The target is the bacterial small ribosomal subunit protein uS15.

Target sequence: MKRDQKKKIISSHGRHTKDTGSPEVQIAILSNRIESLSAHMKDHPKDEHSKRGLLGIVSKRRKLLNYMRTKKKEAYEVLINKLGIRK

Starting nanobody, numbered sequentially along the chain: QVQLVESGGGLVQAGGSLRLSCAASGRTSSILAMGWFRQAPGKEREIVGAIVWKYDYLYYADSVRGRVTISRDYAQNTVYLQMNSLKPEDTAVYYCAAWAPDPDYSPSGGGIIKYWGQGTQVTVSS

Computed backbone of the complex, before any changes:
Amino acid sequence: MKRDQKKKIISSHGRHTKDTGSPEVQIAILSNRIESLSAHMKDHPKDEHSKRGLLGIVSKRRKLLNYMRTKKKEAYEVLINKLGIRK
Amino acid sequence: QVQLVESGGGLVQAGGSLRLSCAASGRTSSILAMGWFRQAPGKEREIVGAIVWKYDYLYYADSVRGRVTISRDYAQNTVYLQMNSLKPEDTAVYYCAAWAPDPDYSPSGGGIIKYWGQGTQVTVSS
Repeated sequence: MKRDQKKKIISSHGRHTKDTGSPEVQIAILSNRIESLSAHMKDHPKDEHSKRGLLGIVSKRRKLLNYMRTKKKEAYEVLINKLGIRK
Repeated sequence: QVQLVESGGGLVQAGGSLRLSCAASGRTSSILAMGWFRQAPGKEREIVGAIVWKYDYLYYADSVRGRVTISRDYAQNTVYLQMNSLKPEDTAVYYCAAWAPDPDYSPSGGGIIKYWGQGTQVTVSS
């Protein structure tokens, strides 16, 4: 296995952008995954792989939420109320 | 491992209505959301709307808001797109899509569109 291929896979983190849908859909999907991984981490605190995934998902959702709060404030308020996200 | 089967496309006059269906089969437990995209000739594919499975959260693109409704049949894993007040600019191939986790991508990623239907033509005559 070539280290260059692993680096290429890691560096292509954003390749899904052309078919990702909307920020609203992604935030809702990420919120579902956060709930699932958070529950998992309560029962498996030593699972480093899932912990790293959870931290990454939380960071990604925060970036999308900040975008919406700045650019689409009314849609942001509807979204966070529907999903139960604290401001 | 998930198959999406679309139906309901066709020719309709401007101002008319059309209902598209998309049935999901196979290992559907991994599906996070389902929705609809469309691609008009010479244009990029764009989202029409989606429903996120867990929250029943509905999203509609601005270009169709107020004219379309997405609903689901939980027993049959089917999502519908009801389109009303159709305009000629709604003419496109409509694709059903399903979001799922990307196991080859970091688990920190959001869902990706992992499954696509074959597409169904909707033509709105003026």

All structures and binding effects described here are predicted by computation, and none has been measured.

## Mutant 1: Val52 and Tyr57

With valine 52 to tyrosine and tyrosine 57 to phenylalanine, both in CDR2, the binder is predicted to underperform the starting design, which remains the current lead. In the lead, Val52 rests on target Ala28, while Tyr57 lies against target Glu24, Ala28, Leu79, Lys82 and Leu83. The mutant yields no reliable pose. A large ring may not fit where valine sits, or the hydroxyl at 57 may matter; the two substitutions cannot be judged separately.

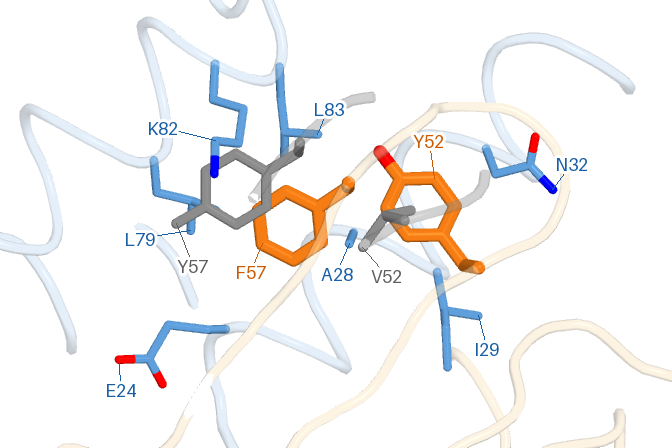
Valine 52 to tyrosine and tyrosine 57 to phenylalanine near target Glu24, Ala28, Leu79 and Lys82, with old side chains gray, new ones orange and target residues blue. Each close-up shows one of several predicted models, with close polar atoms joined by dashes; the description keeps to bonds found in a majority of the models.

## Mutant 2: Lys54

The predicted effect of lysine 54 to valine, in CDR2, is neutral. Lysine touches target Asn32 and forms a salt bridge with target Glu35, whereas valine keeps only the first contact. The ion pair seems to contribute little, as is common when water competes for both charges. The lead is unchanged.

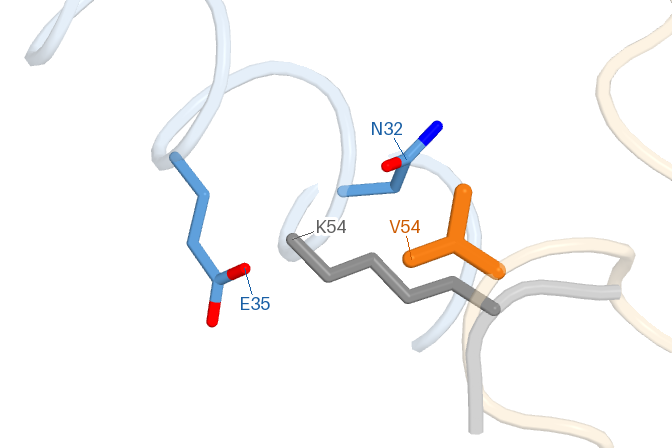
Lysine 54 to valine, with target Asn32 and Glu35.

## Mutant 3: Gly109

Changing glycine 109 to serine in CDR3 brings a predicted enhancement of binding, and this mutant becomes the current lead. The glycine backbone hydrogen-bonds to target Arg33, while serine only grazes target Gln26 and Arg33. Elsewhere, binder Tyr55 gains contact with target Ala28. The local contacts do not explain the gain, though serine, being less flexible than glycine, may steady the loop.

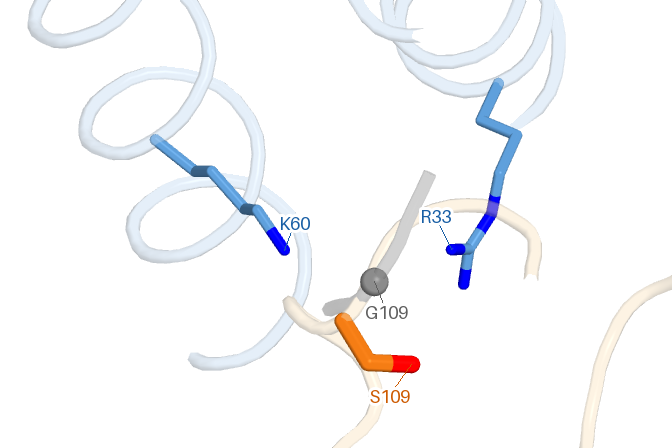
Glycine 109 to serine, with target Arg33 and Lys60.

## Mutant 4: Leu32 and Ile113

The binder with leucine 32 to isoleucine in CDR1 and isoleucine 113 to glycine in CDR3 is predicted to be stronger than the current lead, and replaces it. Leu32 only brushes target Ile29 and Asn32, whereas the new isoleucine settles against Asn32. Glycine 113 gives up the contacts its predecessor makes with target Asp19 and Thr20.

The binder also repositions. Its Ile112 meets target Arg33 and its Lys54 lies closer along target Glu35, while its Tyr57 and Ser108 leave target Ala28 and Gly56, respectively. Better fit at 32 or a freer backbone at 113 could be responsible, so the credit belongs to the pair.

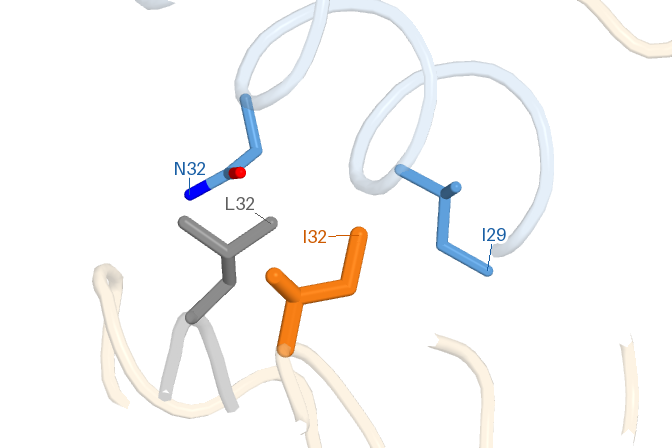
Leucine 32 to isoleucine, with target Ile29 and Asn32.

## Mutant 5: Ala50 and Tyr57

Under alanine 50 to glutamine and tyrosine 57 to alanine, both in CDR2, predicted affinity falls steeply, and the lead stays. Glutamine keeps alanine's contact with target Val25, reaches target Gly21 and hydrogen-bonds to target Ser22. Alanine 57, however, scarcely reaches target Leu79 and Lys82, which the tyrosine covers along with Glu24. The pose moves, and binder Lys54 loses its salt bridge. The new hydrogen bonds evidently do not offset the cost, which could come from the missing ring, crowding at 50, or both.

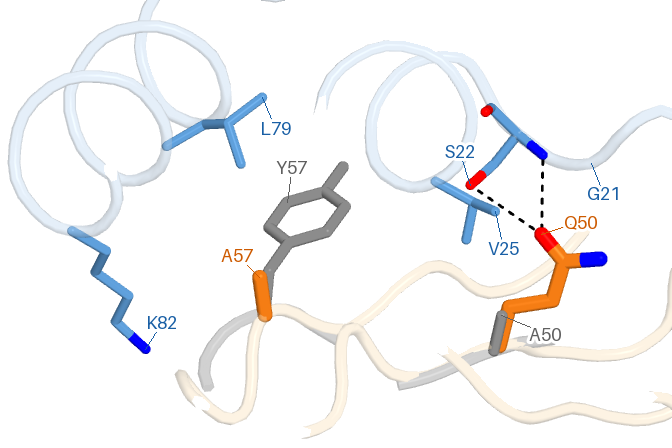
Alanine 50 to glutamine and tyrosine 57 to alanine, with the old binder laid onto the new pose beside target Gly21, Ser22, Val25, Leu79 and Lys82.

## Mutant 6: Ser108

Introduce serine 108 to glutamine in CDR3 and predicted binding is essentially unchanged, so the lead is kept. Serine has no persistent target contact, and the longer glutamine merely skims target Gly56, Ile57 and Lys60. Such glancing contacts probably bury too little surface to matter.

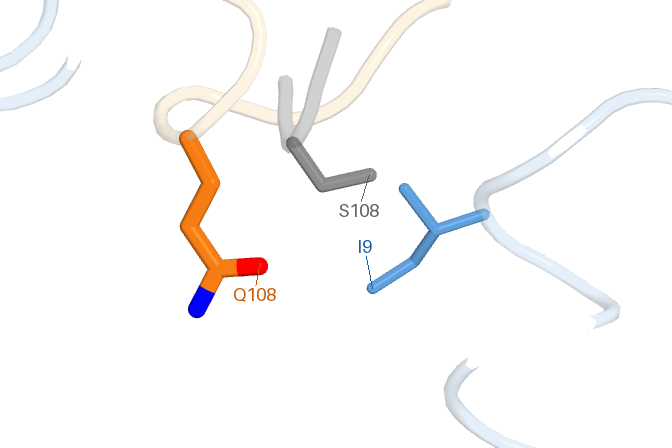
Serine 108 to glutamine, with target Ile9.

## Mutant 7: Tyr59 and Gly110

With tyrosine 59 to leucine in CDR2 and glycine 110 to aspartate in CDR3, the binder is expected to fall far short of the current lead, which is retained. Leucine preserves tyrosine's contacts with target Ser22, Glu24 and Val25, but not its hydrogen bond to the backbone of target Gly21. Aspartate loses glycine's backbone hydrogen bond to target Arg33 and hardly reaches target Lys60. The pose also shifts. A flat ring may suit 59 better, or a short carboxylate may be awkward at 110; this mutant cannot distinguish the two.

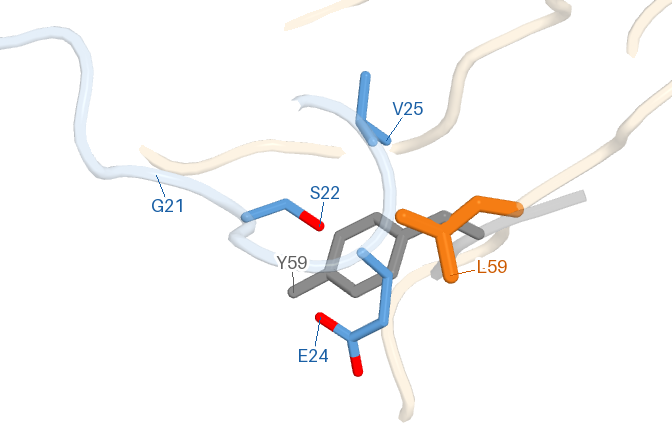
Tyrosine 59 to leucine, with target Gly21, Ser22, Glu24 and Val25.

## Mutant 8: Tyr105

The computed effect of tyrosine 105 to aspartate, in CDR3, is severely detrimental, and the substitution is dropped. Tyrosine makes only a faint contact with target Ser11, yet the mutant has no dependable pose. So slight a contact does not account for the loss. The ring may instead help support the fold of the long loop.

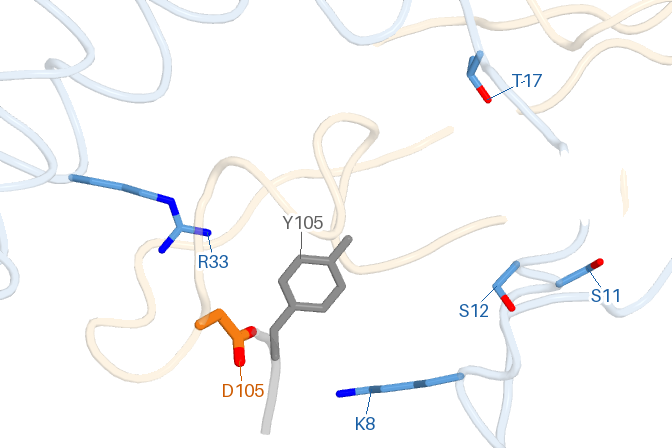
Tyrosine 105 to aspartate, with target Lys8, Ser11, Ser12, Thr17 and Arg33.

## Mutant 9: Lys114

Changing lysine 114 to glutamate in CDR3 brings a large predicted impairment, so the lead stands. Lysine lightly touches target Ser11 and Thr17, and with glutamate the complex cannot be modelled with confidence. One possible reason is that the reversed charge is repelled by nearby target Asp19, even though the target as a whole is rich in basic residues.

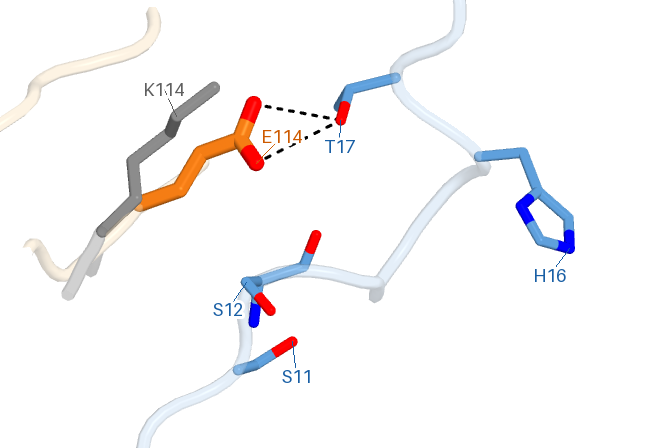
Lysine 114 to glutamate, with target Ser11, Ser12, His16 and Thr17.

## Mutant 10: Pro103

The binder with proline 103 to aspartate in CDR3 is predicted to be comparable to the current lead, and is not adopted. Neither residue holds a lasting contact with the target. As the pose adjusts, binder Ile32 gains target Ile29 and binder Gly110 loses its hydrogen bond to target Arg33. Proline's rigidity appears dispensable here.

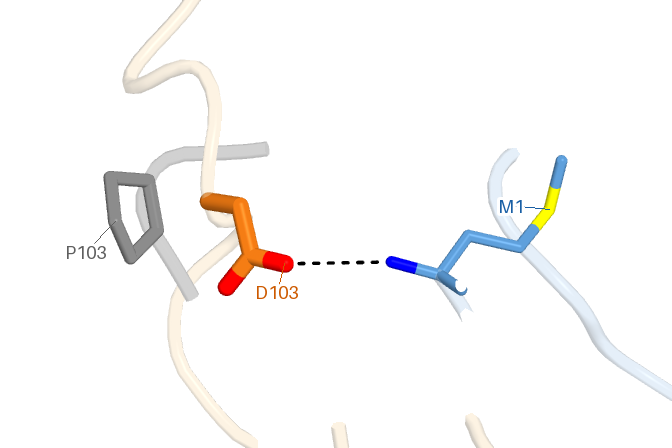
Proline 103 to aspartate, with target Met1.

## Mutant 11: Lys54

Under lysine 54 to isoleucine, predicted affinity holds level, and the lead keeps its lysine. Like valine, isoleucine stays against target Asn32 and forfeits the salt bridge to target Glu35; binder Ile32 also picks up target Ile29. Two branched, uncharged replacements now suggest that this CDR2 position does not need a charge.

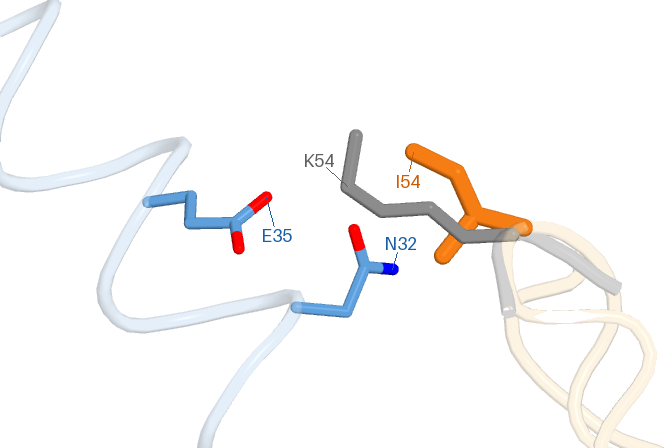
Lysine 54 to isoleucine, with target Asn32 and Glu35.

## Mutant 12: Asp102

Introduce aspartate 102 to threonine in CDR3 and no real shift in binding is predicted, leaving the lead in place. Neither side chain engages the target consistently. The pose changes and binder Lys114 forms a salt bridge with target Asp19, which fits the proposed repulsion of glutamate at 114 but brings no net benefit.

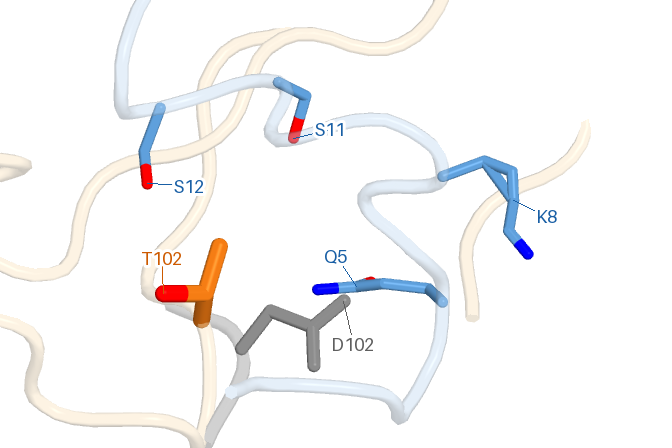
Aspartate 102 to threonine, with target Gln5, Lys8, Ser11 and Ser12.

## Mutant 13: Gly110

With glycine 110 to glutamate, the binder is predicted to track the current lead closely, and glycine is retained. In a shifted pose, the backbone hydrogen bond to target Arg33 gives way to contact with target Ile57 and a salt bridge to target Lys60, apparently an even trade. Negative charge alone is therefore unlikely to explain mutant 7, although its shorter aspartate does not make this bridge.

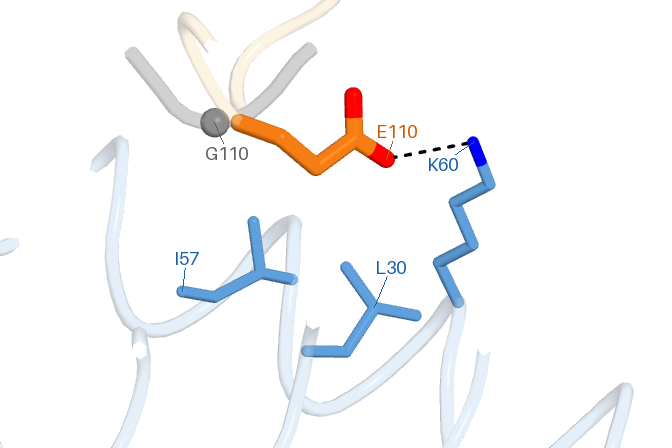
Glycine 110 to glutamate, with target Leu30, Ile57 and Lys60.

## Mutant 14: Tyr59

The modelled effect of tyrosine 59 to phenylalanine on binding is neutral, and the lead is unchanged. The ring still covers target Ser22, Glu24 and Val25, but the hydrogen bond to target Gly21 disappears. The binder resettles, bringing its Ile32 onto target Ile29 and its Tyr57 onto target Ala28. The hydroxyl seems expendable. Whether the ring is essential remains open, since leucine is tested only alongside another substitution.

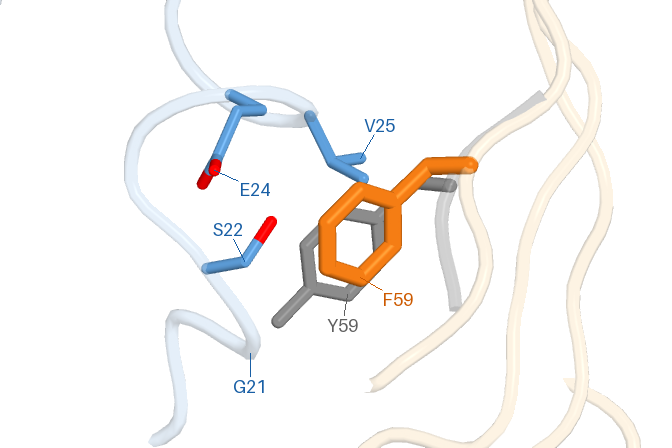
Tyrosine 59 to phenylalanine, with target Gly21, Ser22, Glu24 and Val25.

## Mutant 15: Tyr55

Changing tyrosine 55 to leucine in CDR2 leads to a predicted impairment of binding, so tyrosine stays. It touches target Ala28, Ser31, Asn32 and Leu83, and hydrogen-bonds to target Glu35 and the Asn32 backbone. Leucine keeps only Ala28. The pose shifts and binder Lys54 loses its salt bridge, and added contacts from binder Ile32 and Tyr57 do not make up the difference. This partly polar helical surface seems to reward both a broad ring and a hydrogen-bonding group.

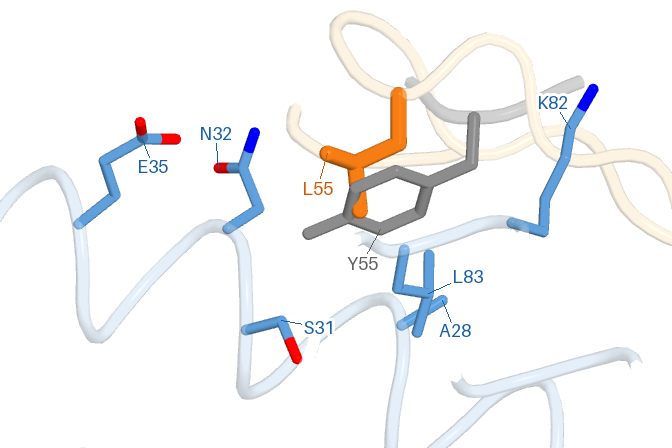
Tyrosine 55 to leucine, with target Ala28, Ser31, Asn32, Glu35 and Leu83.

## Mutant 16: Trp53

The binder with tryptophan 53 to phenylalanine in CDR2 is predicted to be stronger than the current lead, and takes its place. Neither ring makes sustained contact with the target. The pose shifts and binder Ile32 meets target Ile29, but that contact also arises in neutral mutants and cannot by itself explain the gain. The smaller ring may act indirectly, letting the neighboring loops seat better.

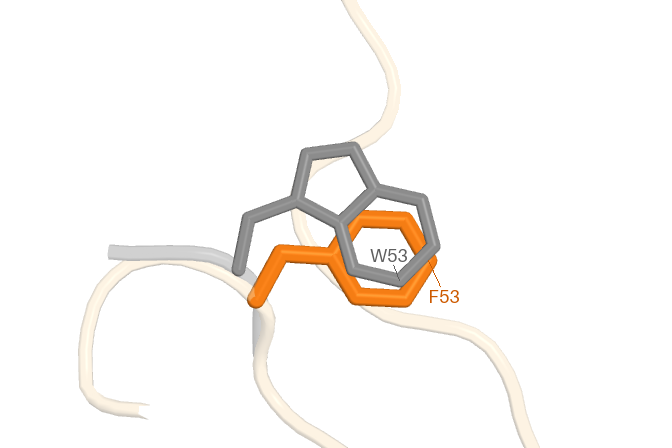
Tryptophan 53 to phenylalanine, with no target residue close enough to be drawn.

## Mutant 17: Ile32

Under isoleucine 32 to tyrosine in CDR1, predicted affinity declines, and isoleucine is kept. Tyrosine preserves the contacts with target Ile29 and Asn32 and adds both packing and a hydrogen bond to target Arg33. The loss is therefore not a matter of missing contacts at this position. The pose moves, suggesting that the bulky ring is accommodated at some cost to the overall fit.

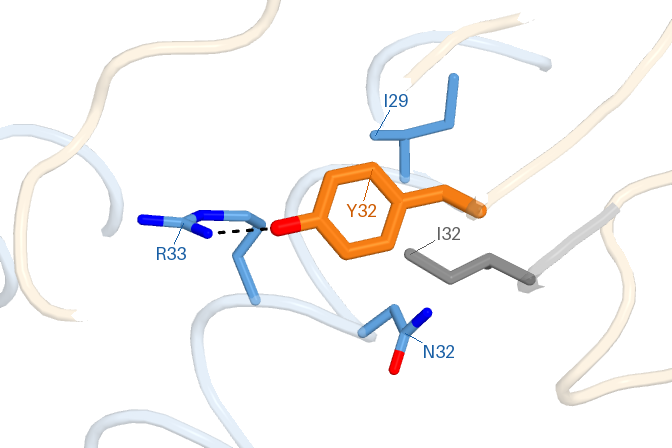
Isoleucine 32 to tyrosine, with target Ile29, Asn32 and Arg33.

## What the target wants from a binder

The best design is mutant 16, which carries leucine 32 to isoleucine, tryptophan 53 to phenylalanine, glycine 109 to serine and isoleucine 113 to glycine. It is predicted to bind far better than the starting nanobody, with a confidently modelled interface.

Final sequence: QVQLVESGGGLVQAGGSLRLSCAASGRTSSIIAMGWFRQAPGKEREIVGAIVFKYDYLYYADSVRGRVTISRDYAQNTVYLQMNSLKPEDTAVYYCAAWAPDPDYSPSSGGIGKYWGQGTQVTVSS

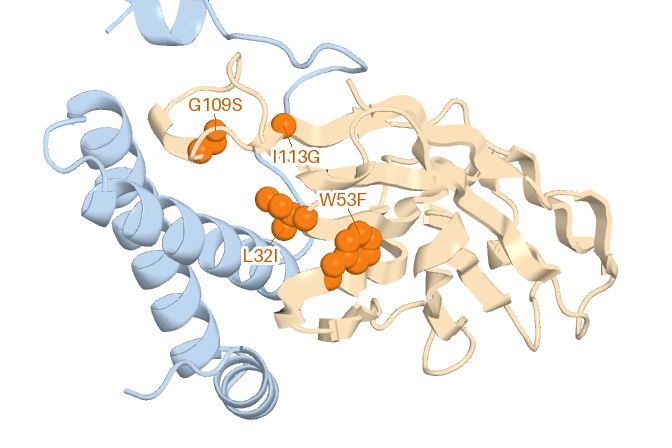
The whole final complex, with the target pale blue, the binder pale orange and the side chains that differ from the start as orange spheres.

The predictions favor nonpolar cover for the helical face bearing target Val25, Ala28 and Ile29. Binder Ile32, Ala33, Ala50, Val52, Trp99 and Ile112 provide it, although most are not tested individually. Aromatic residues in CDR2 extend this patch. Binder Tyr55 has the clearest support, combining packing with hydrogen bonds around target Ser31, Asn32 and Glu35. Binder Tyr57 covers target Leu79 and Lys82, and either tyrosine or phenylalanine serves at 59.

Residues with little direct contact also count: the predictions favor Phe53, Tyr105, Ser109 and Lys114 in the binder, and Gly113 together with Ile32. Binder positions 54, 102, 103, 108 and 110 tolerate the single substitutions tried, and an added salt bridge gives no predicted advantage.

The predictions argue against tyrosine at binder position 32, leucine at 55, aspartate at 105 and glutamate at 114. They also disfavor three pairs whose members cannot be blamed separately: Tyr52 with Phe57, Gln50 with Ala57, and Leu59 with Asp110.